# Nanobody mutants against a GntR-type protein

The target was an HTH gntR-type domain-containing protein from Streptosporangiales.

Target sequence: MSPRSTPWGTYAQIADALRTRITDGDLAPGSPLPSEAALGQEFGVSRTTIRRALASLESEKLIRPLPGTGRVVCDPDGQEDGSTQQPQYRRIATDLRAQITDGVLAPGAALPSEAAIVQTYQVSRGTARQALSDLEGAGLIRSVHGKGRFVRGPENPSR

Starting nanobody, numbered sequentially rather than by an antibody scheme: QWQLVESGGGLVQAGGSLRLSCTASGFDFSKAPMGWYRQTAGNEREWVALISHLGSPYYADSVKGRFTISRDNAKNTVYLQMNSLKPEDTAVYYCTATVLDEETGEDYQYWGQGTPVTVSS

Predicted complex (target, then binder):
Amino acid sequence: MSPRSTPWGTYAQIADALRTRITDGDLAPGSPLPSEAALGQEFGVSRTTIRRALASLESEKLIRPLPGTGRVVCDPDGQEDGSTQQPQYRRIATDLRAQITDGVLAPGAALPSEAAIVQTYQVSRGTARQALSDLEGAGLIRSVHGKGRFVRGPENPSR
Amino acid sequence: QWQLVESGGGLVQAGGSLRLSCTASGFDFSKAPMGWYRQTAGNEREWVALISHLGSPYYADSVKGRFTISRDNAKNTVYLQMNSLKPEDTAVYYCTATVLDEETGEDYQYWGQGTPVTVSS
């Protein structure tokens, strides 16, 4: 069976590429992003993958919606202390990454279920799912349909 | 069945260069964005570079100016030229492809087996 990411995990590379363009100034503050269709054509990915990548950047306050225009790059001078407004799913993903890195969650170990994450972190199920998808896109865990998510081995992706 | 085969890894001294290659089969390479990630033991994968199906390159901040990604659609091959290598570039490097599954309408990402790179000081 070929190793592959779930649809929720495939957006991370696109988000990383766009984040770099924003931080480098290639996409200037206040300027509009290309449309979802144009980004899909540019990257060669589905519109759904583009939407997921853009949602990630919006949750990081790097872009914002502008009605009738699409999305625009946020002005860093107008940004509040961004360290206090990190999206909840990213905070959860960071905590779980630390547990994997520290060996608390050993290779092959099951991650907490979506329900357990909901209870532990007091978040929606959608937020819990997004945190797990972030870890999968990062190559730290794998999803097994009907069984849950498990820590990958340290050297290579596994099925 | 999809296949991604990386090559070109090895041991190199700091300041040196390596060129990684990844040859693809089993999908339409000309329509797939290709990329590179790297991973050290016990850490998450780190994005390195992406090249769109049209040849537009994108780089992580940590490698910008030192690494160059390119593609040759006639050979179904993506390359990563790594110059001015540092010990912190030591990792297993993975080739990726993002391929549309026509049946689901979703993109899926395929991963190679990885090629190790060691940069000694």
């Amino acid at each position: 069976m070929s190793p592959r990411s779930t649809p929720w995990g495939t957006y991370a590379q696109i988000a990383d590429a766009l984040r770099t363009r924003i931080t480098d100034g290639d996409l200037a503050p206040g300027s509009p992003l290309p449309s979802e269709a144009a980004l899909g054509q540019e990257f060669g990915v589905s519109r759904t993958t583009i939407r997921r990548a853009l949602a990630s950047l919006e949750s990081e306050k790097l872009i914002r919606p502008l009605p009738g225009t699409g999305r625009v790059v946020c002005d860093p001078d107008g940004q509040e202390d961004g360290s206090t407004q990190q999206p909840q799913y990213r905070r959860i993903a960071t905590d779980l990454r630390a547990q994997i890195t520290d060996g608390v969650l050993a290779p092959g170990a099951a991650l907490p279920s979506e329900a357990a994450i909901v209870q532990t972190y007091q978040v929606s199920r959608g937020t819990a799912r997004q945190a797990l998808s972030d870890l999968e896109g990062a190559g730290l865990i794998r999803s097994v349909h009907g069984k849950g998510r498990f820590v990958r081995g340290p050297e290579n992706p596994s099925r | 069945q999809w296949q991604l085969v990386e090559s070109g890894g090895g041991l190199v001294q700091a300041g040196g260069s390596l060129r990684l290659s990844c040859t693809a089969s089993g999908f339409d390479f000309s329509k797939a964005p290709m990329g590179w990630y790297r991973q050290t033991a016990g850490n998450e994968r780190e994005w390195v570079a992406l090249i769109s199906h049209l040849g537009s390159p994108y780089y992580a901040d940590s490698v910008k100016g030192r690494f160059t990604i390119s593609r040759d659609n006639a050979k179904n091959t993506v390359y990563l030229q790594m110059n001015s290598l540092k010990p912190e570039d030591t990792a297993v490097y993975y080739c990726t492809a993002t391929v549309l599954d026509e049946e689901t309408g979703e993109d899926y990402q395929y991963w190679g087996q990885g090629t190790p790179v060691t940069v000694s000081s």

All structures and binding outcomes here were computed predictions, untested by experiment.

## Q109L

The binder's Q109, in CDR3, only grazed target residues R4, S5, T10 and Q13. After Q109L, the modelled interface was about as stable as before, and the starting sequence remained the working design. The leucine rested against target G9, a contact that apparently added little.

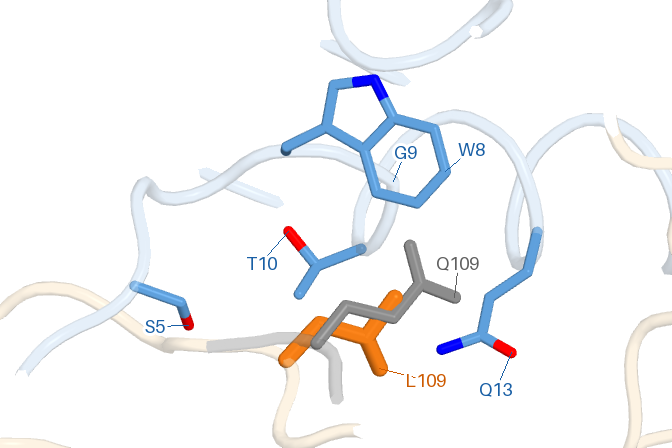
Q109L near target G9, T10 and Q13, with the old side chain in gray, the new one in orange and target residues in blue. Only one of the repeated predictions is pictured each time, with dashes for its possible hydrogen bonds; some don't hold up in repeat predictions, and the text doesn't count them.

## G35L/L50D

In the binder, G35 of CDR1 lightly brushed target Q13, while L50 of CDR2 lay against target Q13 and F43. With G35L/L50D, predicted affinity fell. The mutant could not be placed reliably on the target. A charge beside the F43 ring or crowding at binder position 35 may have been responsible.

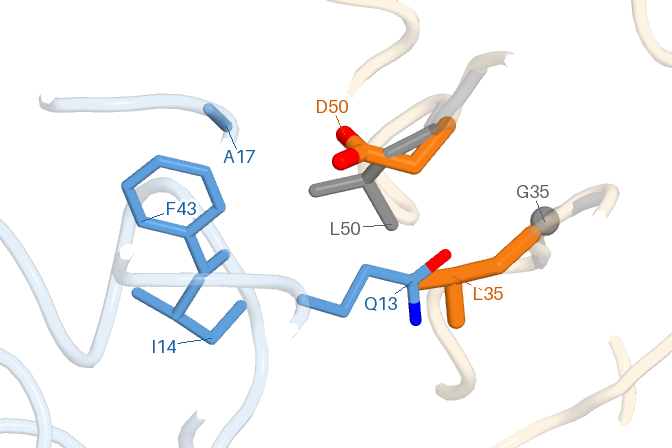
G35L/L50D overlaid on the earlier pose, with target Q13, I14, A17 and F43.

## S52E

S52 in CDR2 hydrogen-bonded to the backbone of target E42. The S52E mutant underperformed the working design in predicted binding. No dependable pose emerged, but glutamate cannot donate a hydrogen bond as serine does, and its charge may have repelled E42.

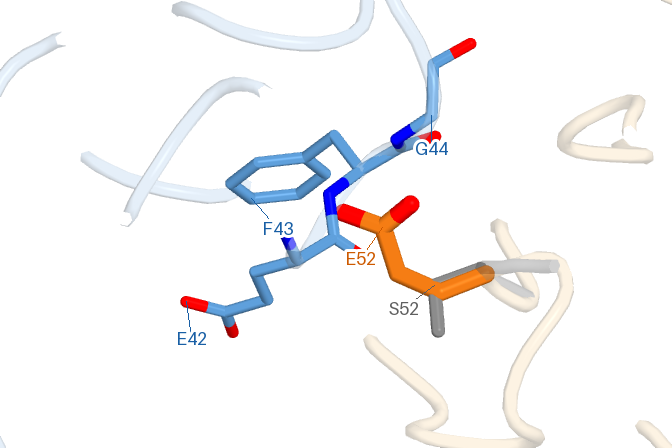
S52E overlaid on the earlier pose, with target E42, F43 and G44.

## H53R

H53 in CDR2 touched target Q41, E42 and G44, hydrogen-bonding to the backbones of Q41 and G44. Introducing H53R gave tighter predicted binding, and this mutant became the working design.

Arginine kept the Q41 bond and the packing against G44, while its backbone bonded to those of target E42 and F43. Binder L54 also gained a backbone bond to E42, although binder Y58 lost its bond to that residue. Closer pairing of the two main chains probably explained the gain.

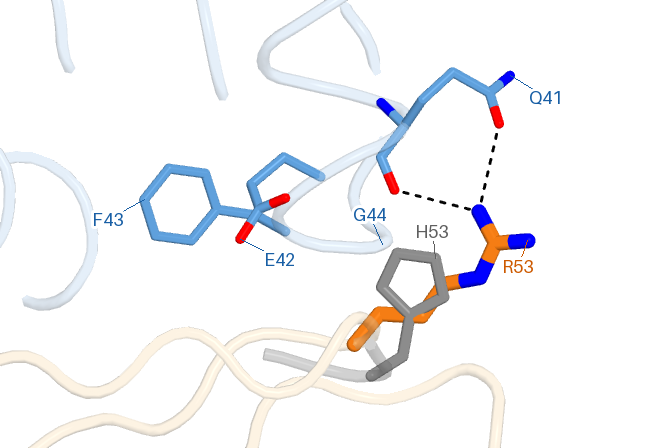
H53R beside target Q41, E42, F43 and G44.

## P33F/Y58I

P33 in CDR1 sat against target F43, G44 and V45, and Y58 in CDR2 covered target A17, R21 and F43. Together, P33F/Y58I severely impaired predicted binding, leaving no trustworthy pose. Enlarging one side chain and removing the other's ring may have spoiled the fit around F43, but their effects could not be separated.

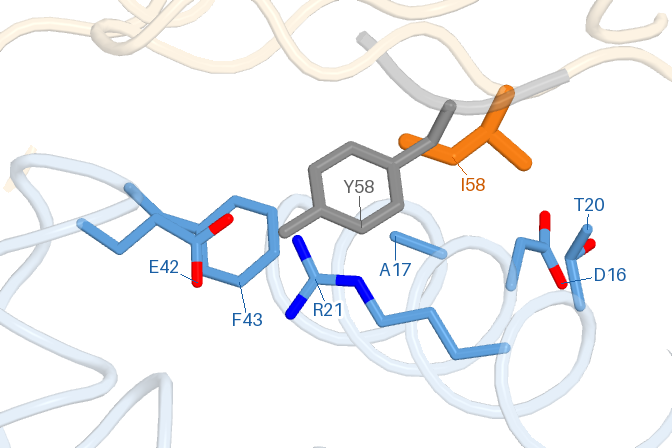
Y58I with target A17, R21, E42 and F43.

## D107W

D107 in CDR3 contacted target T10, V45 and S46, and hydrogen-bonded to T49 and to both the backbone and side chain of S46. After D107W, the modelled interface was less stable. The binder adopted a different pose, with tryptophan against target Q41, G44 and V45 and bonded to the V45 backbone. A small carboxylate likely suited the serine and threonine hydroxyls better than a bulky ring did.

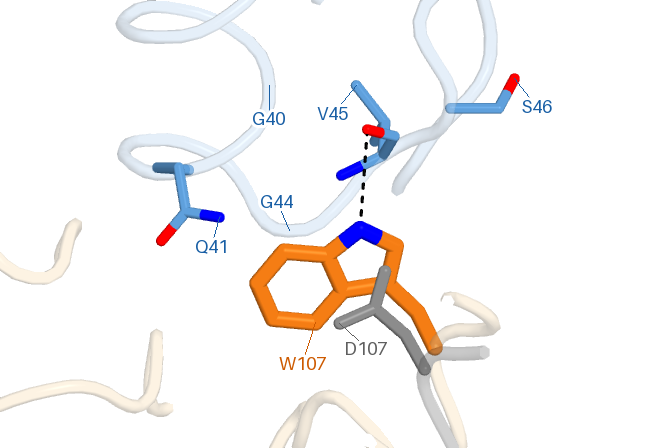
D107W with the old binder overlaid on the new pose, near target Q41, G44, V45 and S46.

## L54G

L54 in CDR2 leaned on target E42, and their backbones shared a hydrogen bond. With L54G, computed affinity dropped. Glycine scarcely reached E42, suggesting that leucine supplied useful packing and helped hold the loop in position.

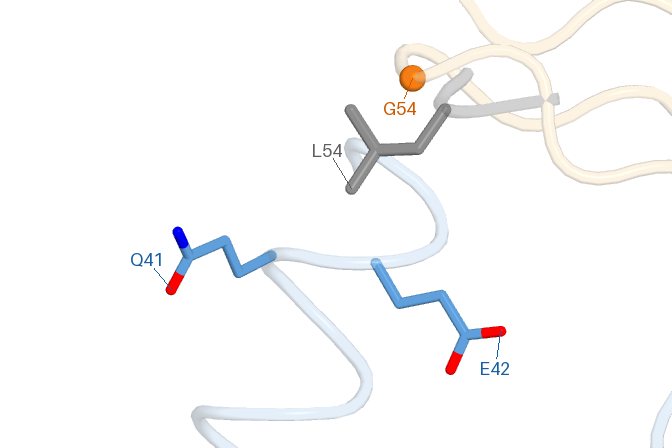
L54G beside target Q41 and E42.

## Q109Y

In the working design, Q109 of CDR3 now rested on target G9. The Q109Y mutant fell short of that design in predicted binding. Tyrosine touched target G9 and T10, and binder L100 reached target S46, but binder R53 lost its backbone bond to target F43. Accommodating the ring may have disturbed CDR2.

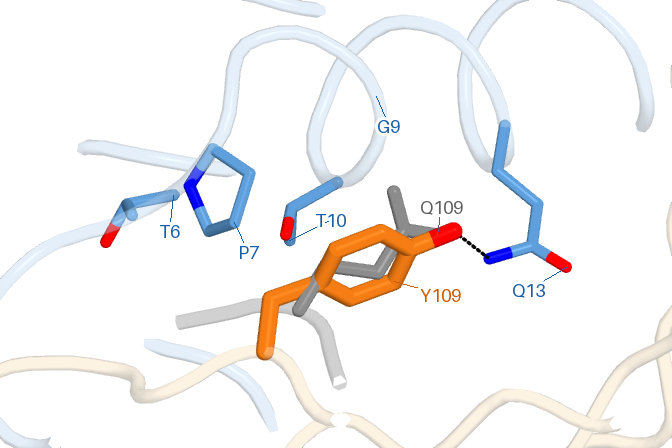
Q109Y near target P7, G9, T10 and Q13.

## S52H/L54H

Both CDR2 residues packed against target E42 and bonded to its backbone; S52 also bonded to its side chain and touched target F43. Introducing S52H/L54H gave much looser predicted binding, with no reliable pose. Two imidazole rings were perhaps a poor fit for this closely paired segment, though neither could be blamed individually.

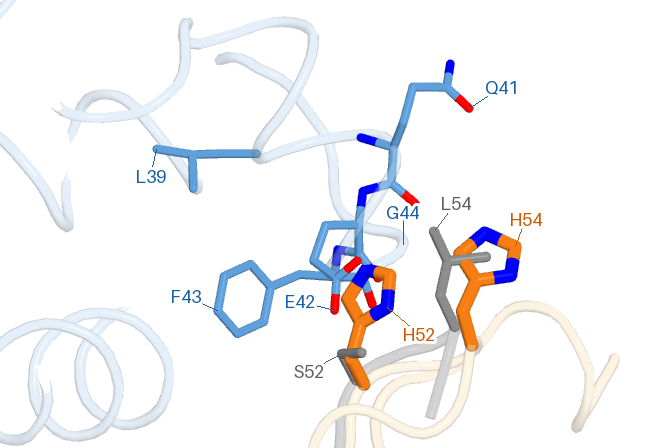
S52H/L54H overlaid on the earlier pose, with target Q41, E42, F43 and G44.

## R53K/Q109E

R53 in CDR2 bonded to the backbones of target Q41, E42 and F43 and touched G44, while Q109 in CDR3 lay on target G9. The R53K/Q109E pair improved predicted binding, and both mutations were carried forward.

Lysine gave up the Q41 bond but retained the other contacts, and glutamate formed a hydrogen bond with target Q13. Pairing a carboxylate with that amide plausibly helped, although neither mutation was tested alone.

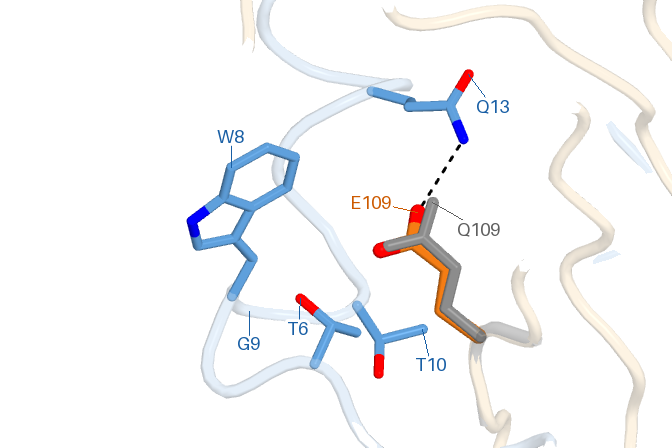
Q109E with the old binder overlaid on the new pose, near target G9, T10 and Q13.

## P57T

P57 in CDR2 had no consistent contact with the target. After P57T, the modelled interface was more stable, and the mutation joined the working design. The threonine's backbone hydrogen-bonded to target R21. Removing the proline ring may have freed the main chain to reach it.

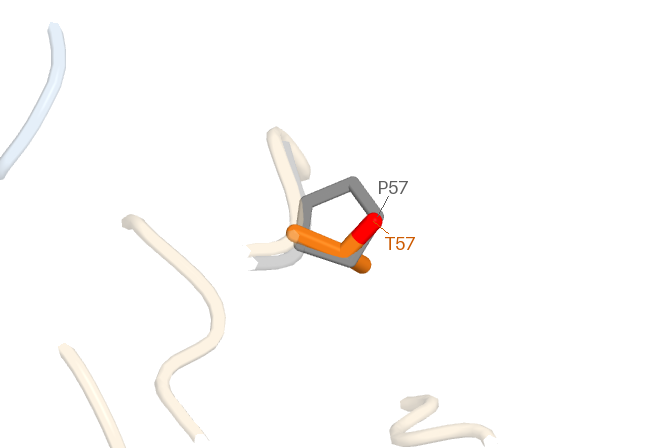
P57T with the old binder overlaid on the new pose and no target residue near enough to show.

## K53A/Y59D

In CDR2, K53 paired with the backbones of target E42 and F43 and touched G44, whereas Y59 only skimmed target T20. With K53A/Y59D, predicted affinity fell sharply.

Alanine kept the backbone bonds but lost the G44 contact, and aspartate remained marginal to T20. Binder T98 gained contact with target T10, and binder D61 no longer sat near the like charge of target D24. Lost packing may have contributed, but these contacts did not explain so large a fall.

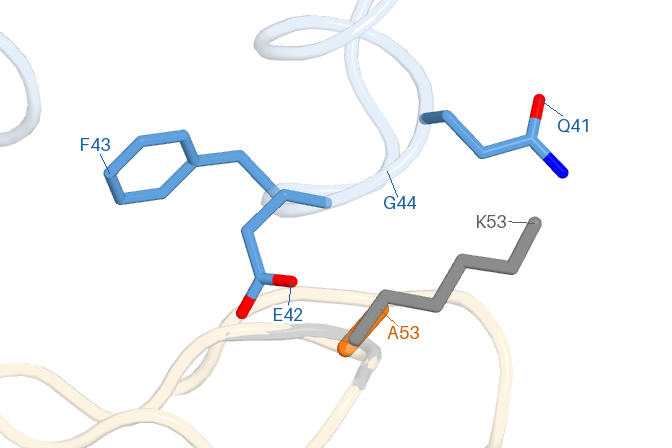
K53A beside target Q41, E42, F43 and G44.

## T96Q

T96 in CDR3 hydrogen-bonded to target Q13. The T96Q mutant trailed the working design in predicted binding.

Glutamine preserved that bond, and binder T98 and L100 gained contacts with target T10 and S46, respectively. However, binder E106 lost its salt bridge to target R52, and binder E109 lost its bond to Q13. The longer side chain probably shifted CDR3 at a net cost.

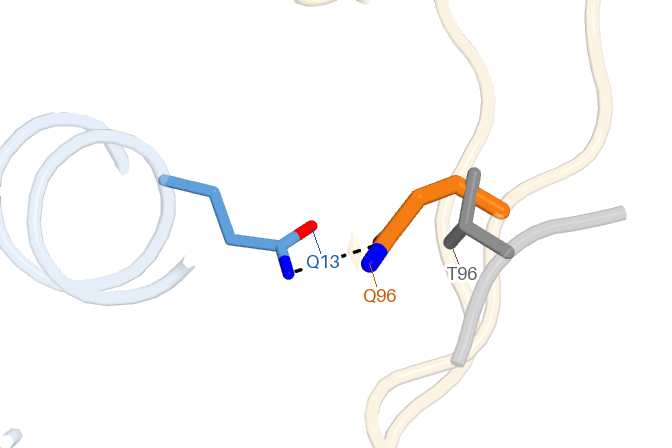
T96Q beside target Q13.

## L54I

L54 in CDR2 still met target E42 through packing and a backbone bond. Introducing L54I loosened predicted binding. Isoleucine retained both contacts, but the E42 side chain exchanged its bond with binder S52 for one with binder Y58. Branching nearer the backbone may have nudged the loop.

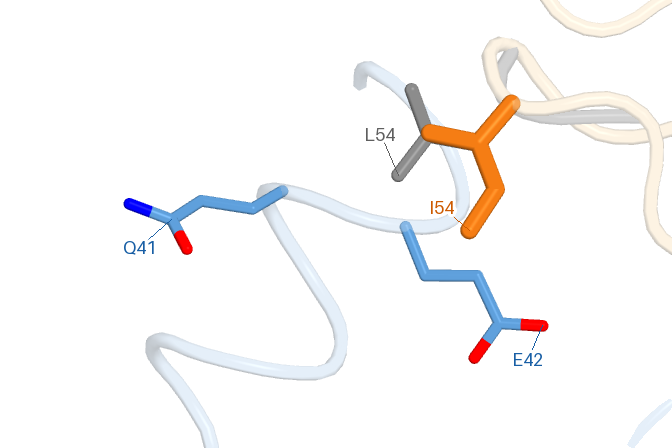
L54I beside target Q41 and E42.

## Y59V

Y59 in CDR2 made only glancing contact with target T20. Y59V had essentially no effect on predicted binding and was not carried forward. Valine was similarly peripheral, suggesting that the ring was dispensable, though this did not show whether the earlier aspartate had been harmless.

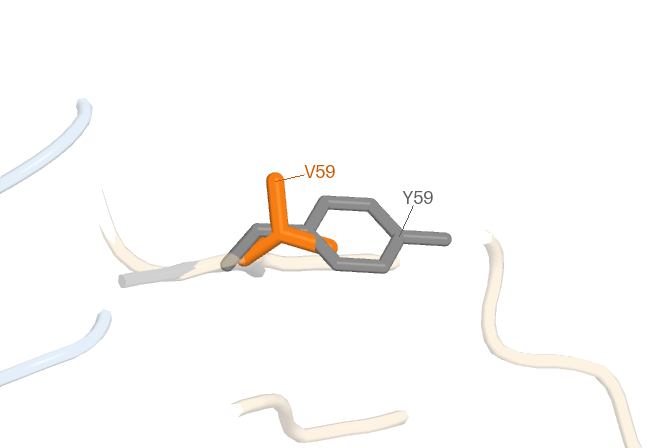
Y59V, with no target residue near enough to show.

## The final design and what the target favored

The best design carried H53K/P57T/Q109E relative to the start. Its predicted binding was far better, with moderate confidence in the modelled interface.

Final sequence: QWQLVESGGGLVQAGGSLRLSCTASGFDFSKAPMGWYRQTAGNEREWVALISKLGSTYYADSVKGRFTISRDNAKNTVYLQMNSLKPEDTAVYYCTATVLDEETGEDYEYWGQGTPVTVSS

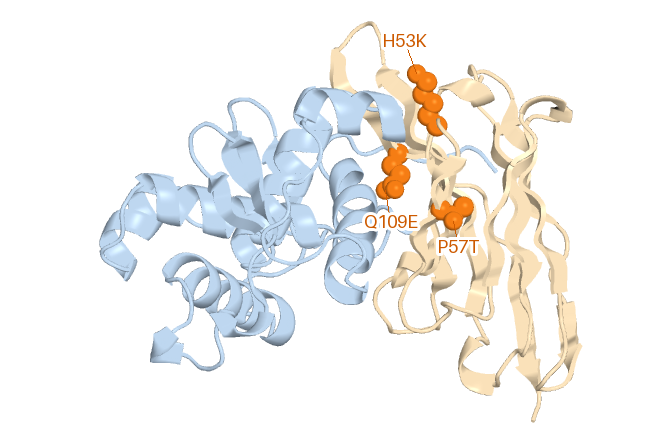
The final complex, with the target in pale blue, the binder in pale orange and the H53K/P57T/Q109E side chains as orange spheres.

The predictions favored a CDR2 whose backbone paired with target E42 and F43. On the binder, this went with a small hydroxyl side chain at 52, a long basic one at 53 and leucine at 54, while threonine in place of proline at 57 brought a backbone bond to target R21. Binder P33, L50 and Y58 supplied nonpolar packing around target F43.

In CDR3, the predictions favored polar partners: T96 and E109 for target Q13, E106 for target R52, and D107 for target S46 and T49. They argued against large rings at binder positions 107 and 109, glutamate at 52, glycine or isoleucine at 54, and glutamine at 96. G35L/L50D, P33F/Y58I, S52H/L54H and K53A/Y59D were disfavored as pairs.